Interviewer: The target is adenosine 5'-phosphosulfate reductase from an Actinomycetes bacterium, and what catches my eye is a loop tryptophan at the binding site. Before we number anything, here are the sequences.
Target: MQELPLSAGNVATITKQFESWSPQDIIAWTHGTFGADLVVTSSFGDPVLAHMTWSTVKGSTVTLIDTQYLFAQTLWYAKGLAEQTAGKLEVIAPAETVLPDDLWQRDTDACCAIRKVAPLEHALANKSAWITGLRRDDSSSRANTPLVSHDMLRDVIKVNPLANFTQSDYVKYLEVHGLNEHPLTSQGYASIGCWPCTRPAAVDGDTRSGRWAGTEKTECGLHTKATV
Starting binder: GRERLRRLRRARRPLTVAAMALYAAVKAFVRLMLAEGSSDEEEERILEDLVRAQEAVVNAAAEVMQAEREEEEAIRREDGGPQ

Computed backbone of the complex, before any changes:
């Protein structure tokens, strides 16, 4: 595999190659290309990215951002999956000066900036690549998620190996590998984030309809597209 | 006026207390997650503490929201004139 510099032209070439690759091959390629210069983040709302990363690249690390407002079930789920898969779990958090408050209900964007975006930017400092679990099937706001993009704000190659992973693929993956869903999924939570901004999804709604219910917010700012 | 502000302040105090408890519970849990050799009993106790702390914050935040809604309604009644 040719090692490519970070640029818009190289991203287009890599994206075309990835269209025929499995998510596992994309994950393996990215780890082989960037080595320690890479961060993999998962919300652990489902097990797929973390399980696949740990299974594909032995000894690899998956990072969870502990906003301090994650459901207890999410924290337990992440620990259990790491133990089950013998995976390395890294937990990062806001600075120690950032204490719990009620900012989520007063200024949700500021809350996400302090508790999610800032820790992510610290983790990505001096890194060249970032793997996320984004899927086009997640929501209408994610329908055009690319397999690879150049995140210009952070100057990293962003890789979404599950971008074209369908709900059918998800169900099959869990069955094949004997994986349990997040504990809250059976209680109607189709998309799981911070407890102040997460509600069960509407019966016939978008899987992310329970996120930031009662606001116009649909994304937390982690995945803001920075390229043209 | 003064009574509405006093009520909002009263509603916020339990939220502050619950949030500090949640902070402590989350720190304890993350520390335990990353440690080797934790017992199942210790992990279960810390999970229960987390859930209890989260429920307390949710309930306290709902009380703050209710107090704020009552303030908004009182302002609307004053703007709409006497009964």
């Amino acid at each position: 595999m040719q090692e490519l510099p970070l640029s818009a032209g190289n991203v287009a070439t890599i994206t075309k190659q990835f269209e025929s690759w499995s998510p596992q091959d994309i994950i393996a390629w990215t780890h082989g290309t960037f080595g320690a210069d890479l961060v993999v983040t998962s919300s652990f709302g489902d097990p797929v990215l973390a399980h696949m990363t740990w299974s594909t690249v032995k000894g690899s690390t998956v990072t969870l951002i502990d906003t301090q407002y994650l459901f207890a079930q999410t924290l337990w789920y992440a620990k259990g999956l790491a133990e089950q898969t013998a995976g390395k779990l890294e937990v990062i958090a806001p600075a120690e000066t950032v204490l719990p408050d009620d900012l989520w209900q007063r200024d949700t964007d500021a809350c996400c900036a302090i508790r999610k975006v800032a820790p992510l930017e610290h983790a990505l400092a001096n890194k060249s690549a970032w793997i996320t679990g984004l899927r086009r099937d997640d929501s209408s706001s994610r329908a055009n998620t690319p397999l690879v993009s150049h995140d210009m704000l952070r100057d990293v190659i962003k890789v979404n190996p599950l971008a074209n992973f369908t709900q059918s693929d998800y169900v099959k993956y869990l069955e094949v590998h004997g994986l349990n869903e997040h504990p809250l999924t059976s209680q109607g939570y189709a998309s799981i984030g911070c407890w102040p901004c997460t509600r069960p999804a509407a019966v016939d709604g978008d899987t992310r309809s329970g996120r930031w219910a009662g606001t116009e917010k649909t994304e937390c700012g982690l995945h803001t597209k920075a390229t043209v | 006026g003064r009574e509405r502000l006093r009520r909002l302040r009263r509603a916020r105090r339990p939220l502050t207390v619950a949030a500090m408890a949640l902070y402590a519970a989350v720190k304890a849990f993350v520390r335990l997650m990353l440690a080797e050799g934790s017992s199942d009993e210790e992990e279960e106790r810390i999970l229960e503490d987390l859930v209890r702390a989260q429920e307390a914050v949710v309930n306290a935040a709902a009380e703050v929201m209710q107090a704020e809604r009552e303030e908004e309604e009182a302002i609307r009644r004053e703007d709409g004139g006497p009964q």
What does that tryptophan meet?

Designer: It is the target's W195, a broad aromatic surface. In the starting model, the binder's V57, V58 and Q54, all on helix 2, rest against it. Helix 1 covers other ground: Y23 lies on the target's L99 and P100, F29 on L75 and W76, and R12 forms a salt bridge with D102. Everything here is computed: a structure prediction model's view of the interface, not a laboratory assay, decides whether a swap counts as better or worse.

Interviewer: Start with helix 1. True or false: relative to the current lead, which is the starting design, M33F favors binding.

Designer: False; it is predicted to disfavor binding. M33 lies against the target's L75 and the long side chain of K79. The model can't place F33 with any confidence, so those contacts are no longer assured. My inference is that a rigid ring suits this spot less well than methionine's flexible chain.

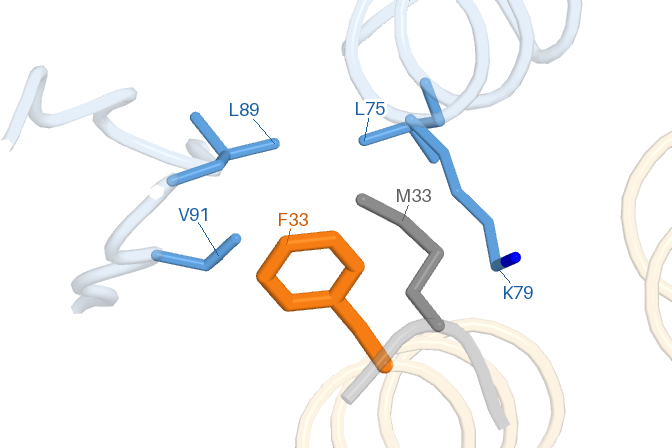
M33F on the binder, with the old side chain in gray, the new one in orange and the target's L75, K79, L89 and V91 in blue. Throughout, dashed lines are the polar contacts of just the one model drawn; the text goes by what most predictions agree on, which may be fewer bonds.

Interviewer: Next, V26H, also on helix 1. If it were the only difference from the current lead, would binding remain the same?

Designer: No, it is predicted to increase. V26 only touches the target's Q68, in a loop. H26 keeps that contact and adds a hydrogen bond to D66. Nearby, the binder's V30 shifts from V91 to L75. The likely reason is polarity: histidine can bond with an acidic residue, and valine's side chain cannot. H26 is carried forward into the current lead.

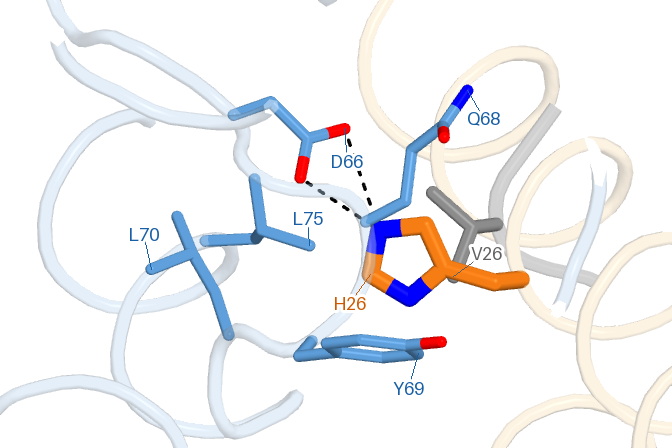
V26H on the binder, beside the target's D66, Q68, Y69, L70 and L75.

Interviewer: Now put a greasy residue back there. Would H26I likely compromise the binder's hold on the target?

Designer: Yes, the predicted hold weakens. H26 has its hydrogen bond to D66 and its contact with Q68; I26 has no position the model trusts. Isoleucine's side chain can't hydrogen-bond, which probably costs the link to D66. H26 stays.

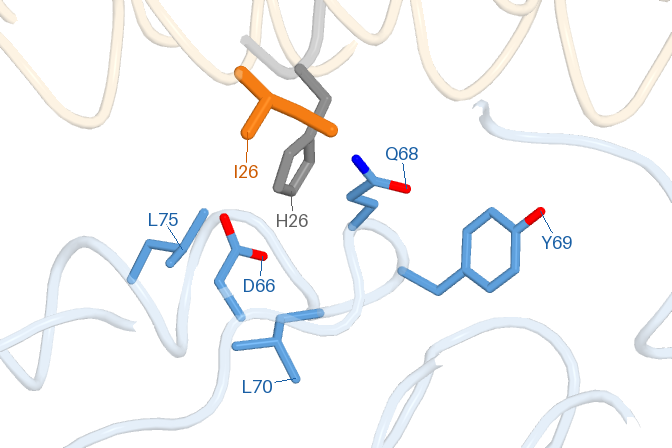
H26I on the binder, beside the target's D66, Q68, Y69, L70 and L75.

Interviewer: Nearer the start of helix 1, weaker or stronger: the variant with L15A?

Designer: Weaker, by prediction. L15 rests on the target's D102, while A15 has no lasting contact with the target. The neighboring R12 also loses its salt bridge to D102. Alanine is probably too short to cover this spot. The current lead keeps L15.

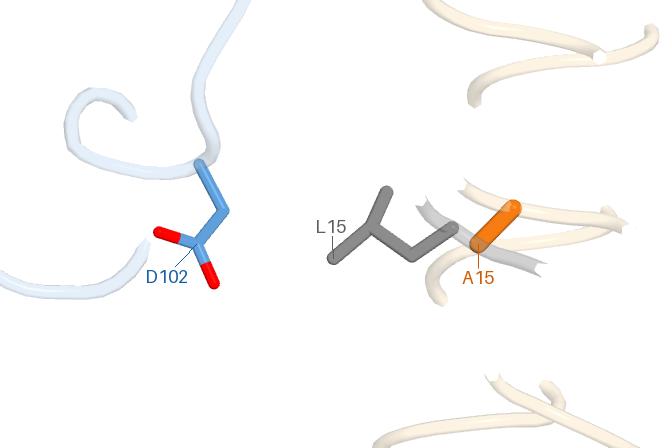
L15A on the binder, beside the target's D102.

Interviewer: Does F29I, in the middle of helix 1, help or hurt?

Designer: It hurts, and the predicted loss is large. F29 spreads over the target's A72, L75 and W76, all on a helix. The model gives I29 no reliable placement. Isoleucine is still greasy, so the inference is about shape: it lacks the ring and is bulky right beside the backbone. F29 stays.

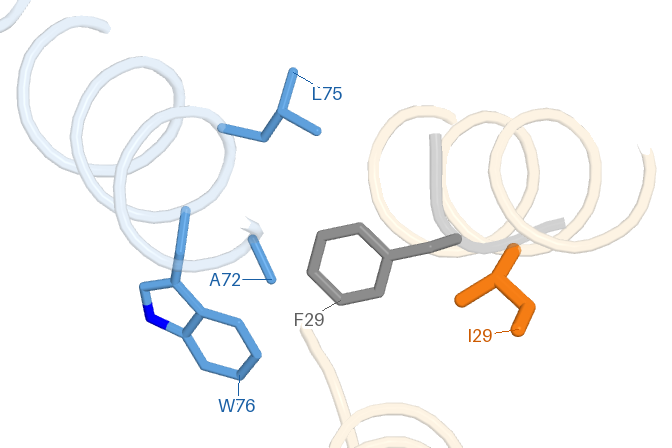
F29I on the binder, laid onto the earlier design's pose, with the target's A72, L75 and W76.

Interviewer: Back to position 15. What does L15I do to binding?

Designer: It weakens it, by prediction. L15's contact with D102 gives way to a glancing touch on the target's W104. Elsewhere, the binder's L47 gains W76, but E68 loses a salt bridge with the target's R106. Leucine and isoleucine are equally greasy, so shape is the likelier issue, though the lost salt bridge may matter too. L15 remains.

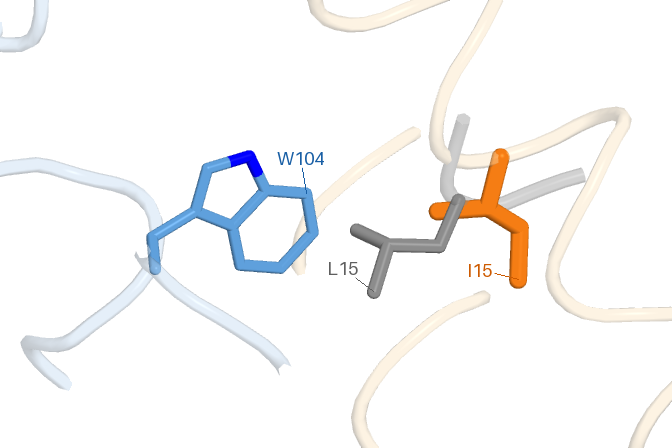
L15I on the binder, with the old binder laid onto the new pose, beside the target's W104.

Interviewer: Over to helix 2. True or false: Q54H favors binding relative to the current lead.

Designer: False; the prediction is that it disfavors binding. In this lead, Q54 lies against W195. H54 is left without a dependable pose, so that contact is in doubt. The contacts don't say why histidine fares worse here. Q54 stays.

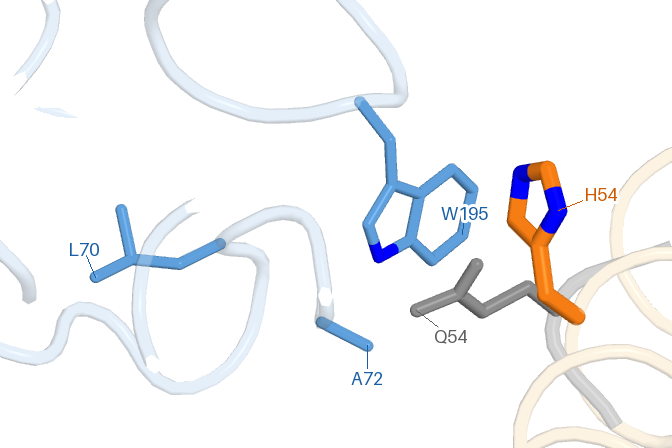
Q54H on the binder, laid onto the earlier design's pose, with the target's L70, A72 and W195.

Interviewer: One helical stretch earlier, L47Y. If that were the only change to the current lead, would binding hold level?

Designer: No, it is predicted to increase, and by a wide margin. L47 scarcely meets the target's A72, whereas Y47 settles on both A72 and W76. Other contacts move as well: R12 gains a hydrogen bond to Q105 and H26 reaches L75, while L15 lets go of D102. A larger aromatic side chain probably covers this helical patch better. Y47 joins H26 in the current lead.

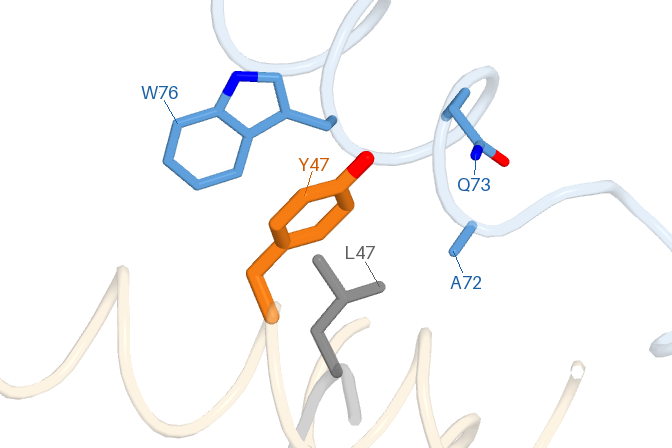
L47Y on the binder, beside the target's A72, Q73 and W76.

Interviewer: So would another aromatic close by, L50W, compromise the hold?

Designer: Yes, and badly, according to the model. W50 keeps L50's contact with A72 and adds L75. Yet on helix 1, V30 loses V91, L32 loses K79 and M33 loses L75. The extra bulk probably disturbs how the two helices sit together on the target. L50 stays.

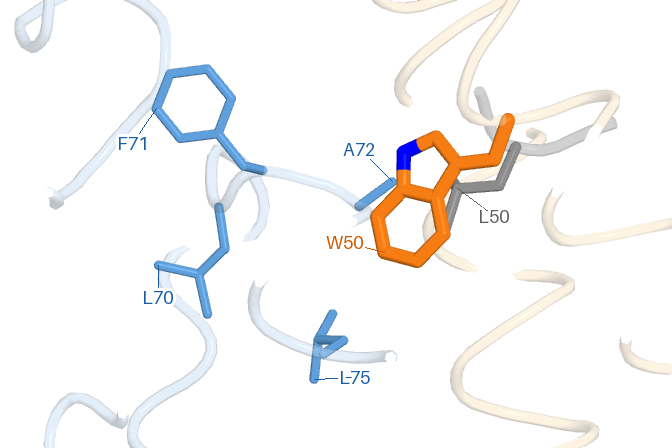
L50W on the binder, beside the target's L70, F71, A72 and L75.

Interviewer: Weaker or stronger: the variant with Y23M, on helix 1?

Designer: Weaker, by prediction. Y23 touches the target's Q68, L99 and P100; M23 keeps Q68 and P100 but drops L99. Q54 gains a hydrogen bond to the backbone of L70, while E68 loses one to Q105. Losing the broad aromatic ring is a plausible cause. Y23 stays.

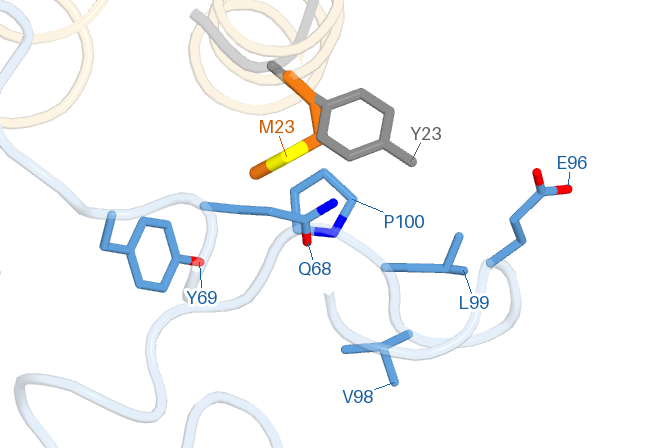
Y23M on the binder, beside the target's Q68, Y69, E96, V98, L99 and P100.

Interviewer: Position 29 again, this time with leucine. Does F29L help or hurt?

Designer: Neither; predicted binding is about level. F29 sits on L75, W76 and K79, and L29 on A72, L75 and W76. Around it, L15 regains D102, but R12 gives up its hydrogen bond to Q105. Leucine is greasy and flexible enough, I infer, to cover much the same patch. With no gain, F29 is kept.

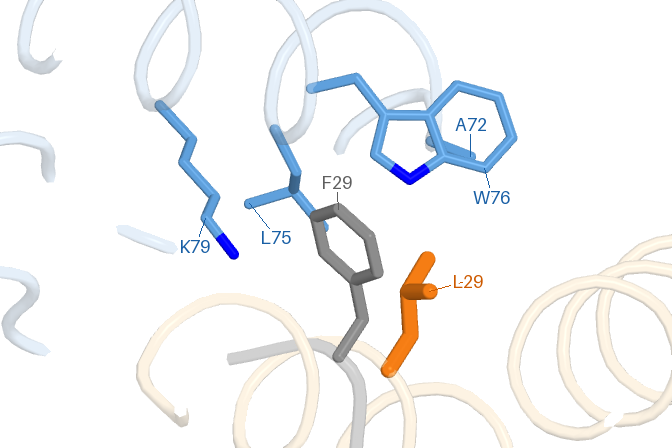
F29L on the binder, beside the target's A72, L75, W76 and K79.

Interviewer: Now the tryptophan we opened with. What does V57A do to binding?

Designer: It strengthens it, by prediction. V57 and A57 both rest on W195, so the direct contact survives the trim. V30, over on helix 1, now reaches L75 as well as V91. A smaller side chain may let the binder settle more closely here. A57 goes into the current lead, alongside H26 and Y47.

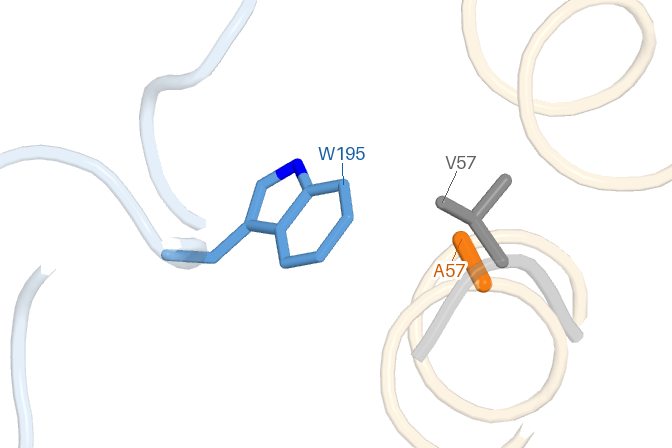
V57A on the binder, beside the target's W195.

Interviewer: True or false: V64T, further along helix 2, favors binding relative to the current lead.

Designer: False; binding is predicted to be essentially unaffected. V64 only grazes the target's Q105, and T64 makes no stable contact at all. The two side chains are similar in size, and there is little contact here to lose. V64 stays.

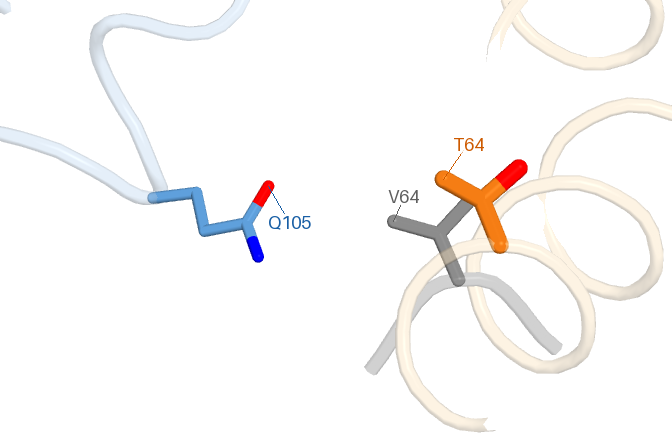
V64T on the binder, beside the target's Q105.

Interviewer: Position 15 once more. If L15Y were the only difference, would binding remain the same?

Designer: Yes, roughly the same by prediction, despite a busier local picture. L15 merely brushes W104; Y15 hydrogen-bonds to W104 and to the backbone of D101, and also lies against D102. Against that, R12 loses its hydrogen bond to Q105, H26 its contact with L70, and L34 its contact with V91. Those losses may cancel the gains, but the contacts alone don't settle it. L15 is retained.

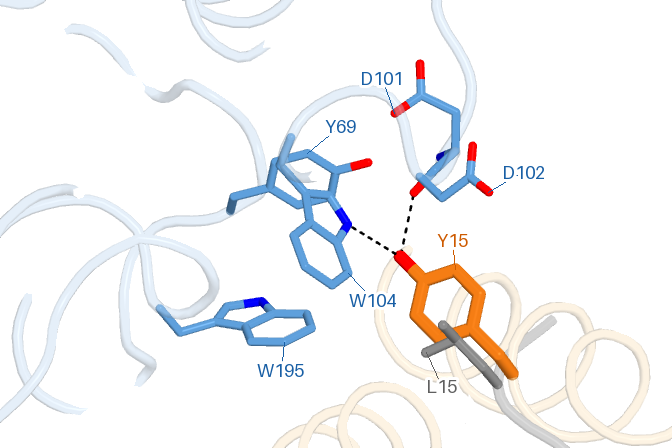
L15Y on the binder, beside the target's Y69, D101, D102, W104 and W195.

Interviewer: Would A57I likely compromise the hold?

Designer: Yes, severely, in the model's estimate. I57 still touches W195 and even adds P100. Meanwhile, R12 loses its hydrogen bond to Q105, M20 loses P100 and H26 loses L70. Bulk beside W195 probably pushes the surrounding contacts out of register. A57 stays.

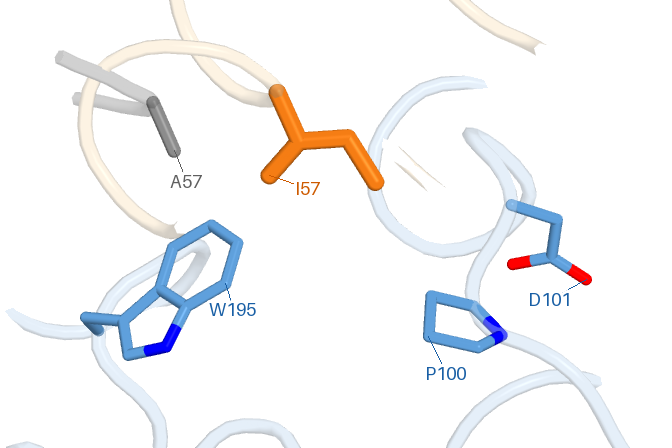
A57I on the binder, beside the target's P100, D101 and W195.

Interviewer: Weaker or stronger: the variant with V30G?

Designer: Weaker, by prediction. V30 bridges the target's L75 and V91, and G30 holds neither. F29 picks up V91 and M33 picks up L89, but M33 lets go of L75 and L50 lets go of A72. Glycine has no side chain to fill the gap, the likeliest reason. V30 stays.

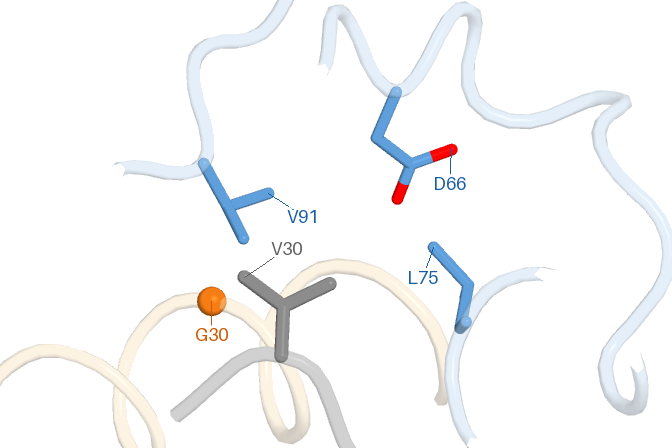
V30G on the binder, beside the target's D66, L75 and V91.

Interviewer: Which design stands at the end?

Designer: The starting binder with V26H, L47Y and V57A, predicted to be far better than where it began.
Final binder: GRERLRRLRRARRPLTVAAMALYAAHKAFVRLMLAEGSSDEEEERIYEDLVRAQEAAVNAAAEVMQAEREEEEAIRREDGGPQ

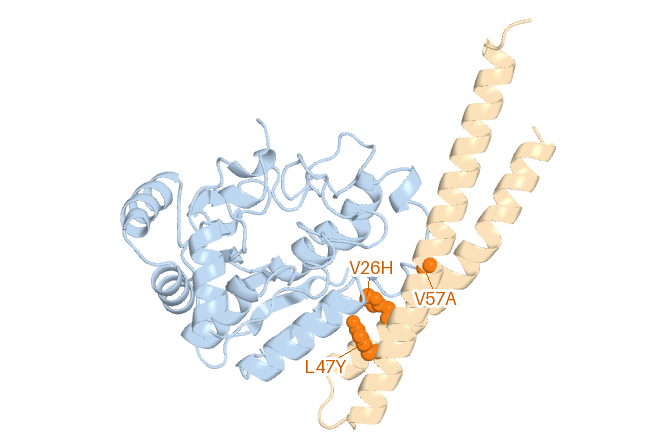
The whole final complex, with the target in pale blue, the binder in pale orange and the side chains that differ from the start as orange spheres.

Interviewer: What does this target want from a binder?

Designer: The predictions favor two helices with distinct jobs. On helix 1, position 26 wants a side chain that can hydrogen-bond to D66; valine and isoleucine both do worse than histidine. Position 29 wants phenylalanine or leucine over L75 and W76, not isoleucine. V30, M33 and Y23 each outdo the one replacement tried: glycine, phenylalanine and methionine. At 15, leucine or tyrosine serves, while alanine and isoleucine fall short.

On helix 2, tyrosine at 47 suits A72 and W76, but tryptophan at 50 is too much. Position 57 should stay small against W195: alanine beats both valine and isoleucine. Glutamine is favored over histidine at 54, and 64 seems tolerant.

The final model also shows charge pairs, R12 with D102, K27 with E96 and E43 with K79. They look worth keeping, though no swap tests them directly. Above all, avoid adding bulk just because it adds a contact: at 50 and 57, the predicted cost appears elsewhere in the interface.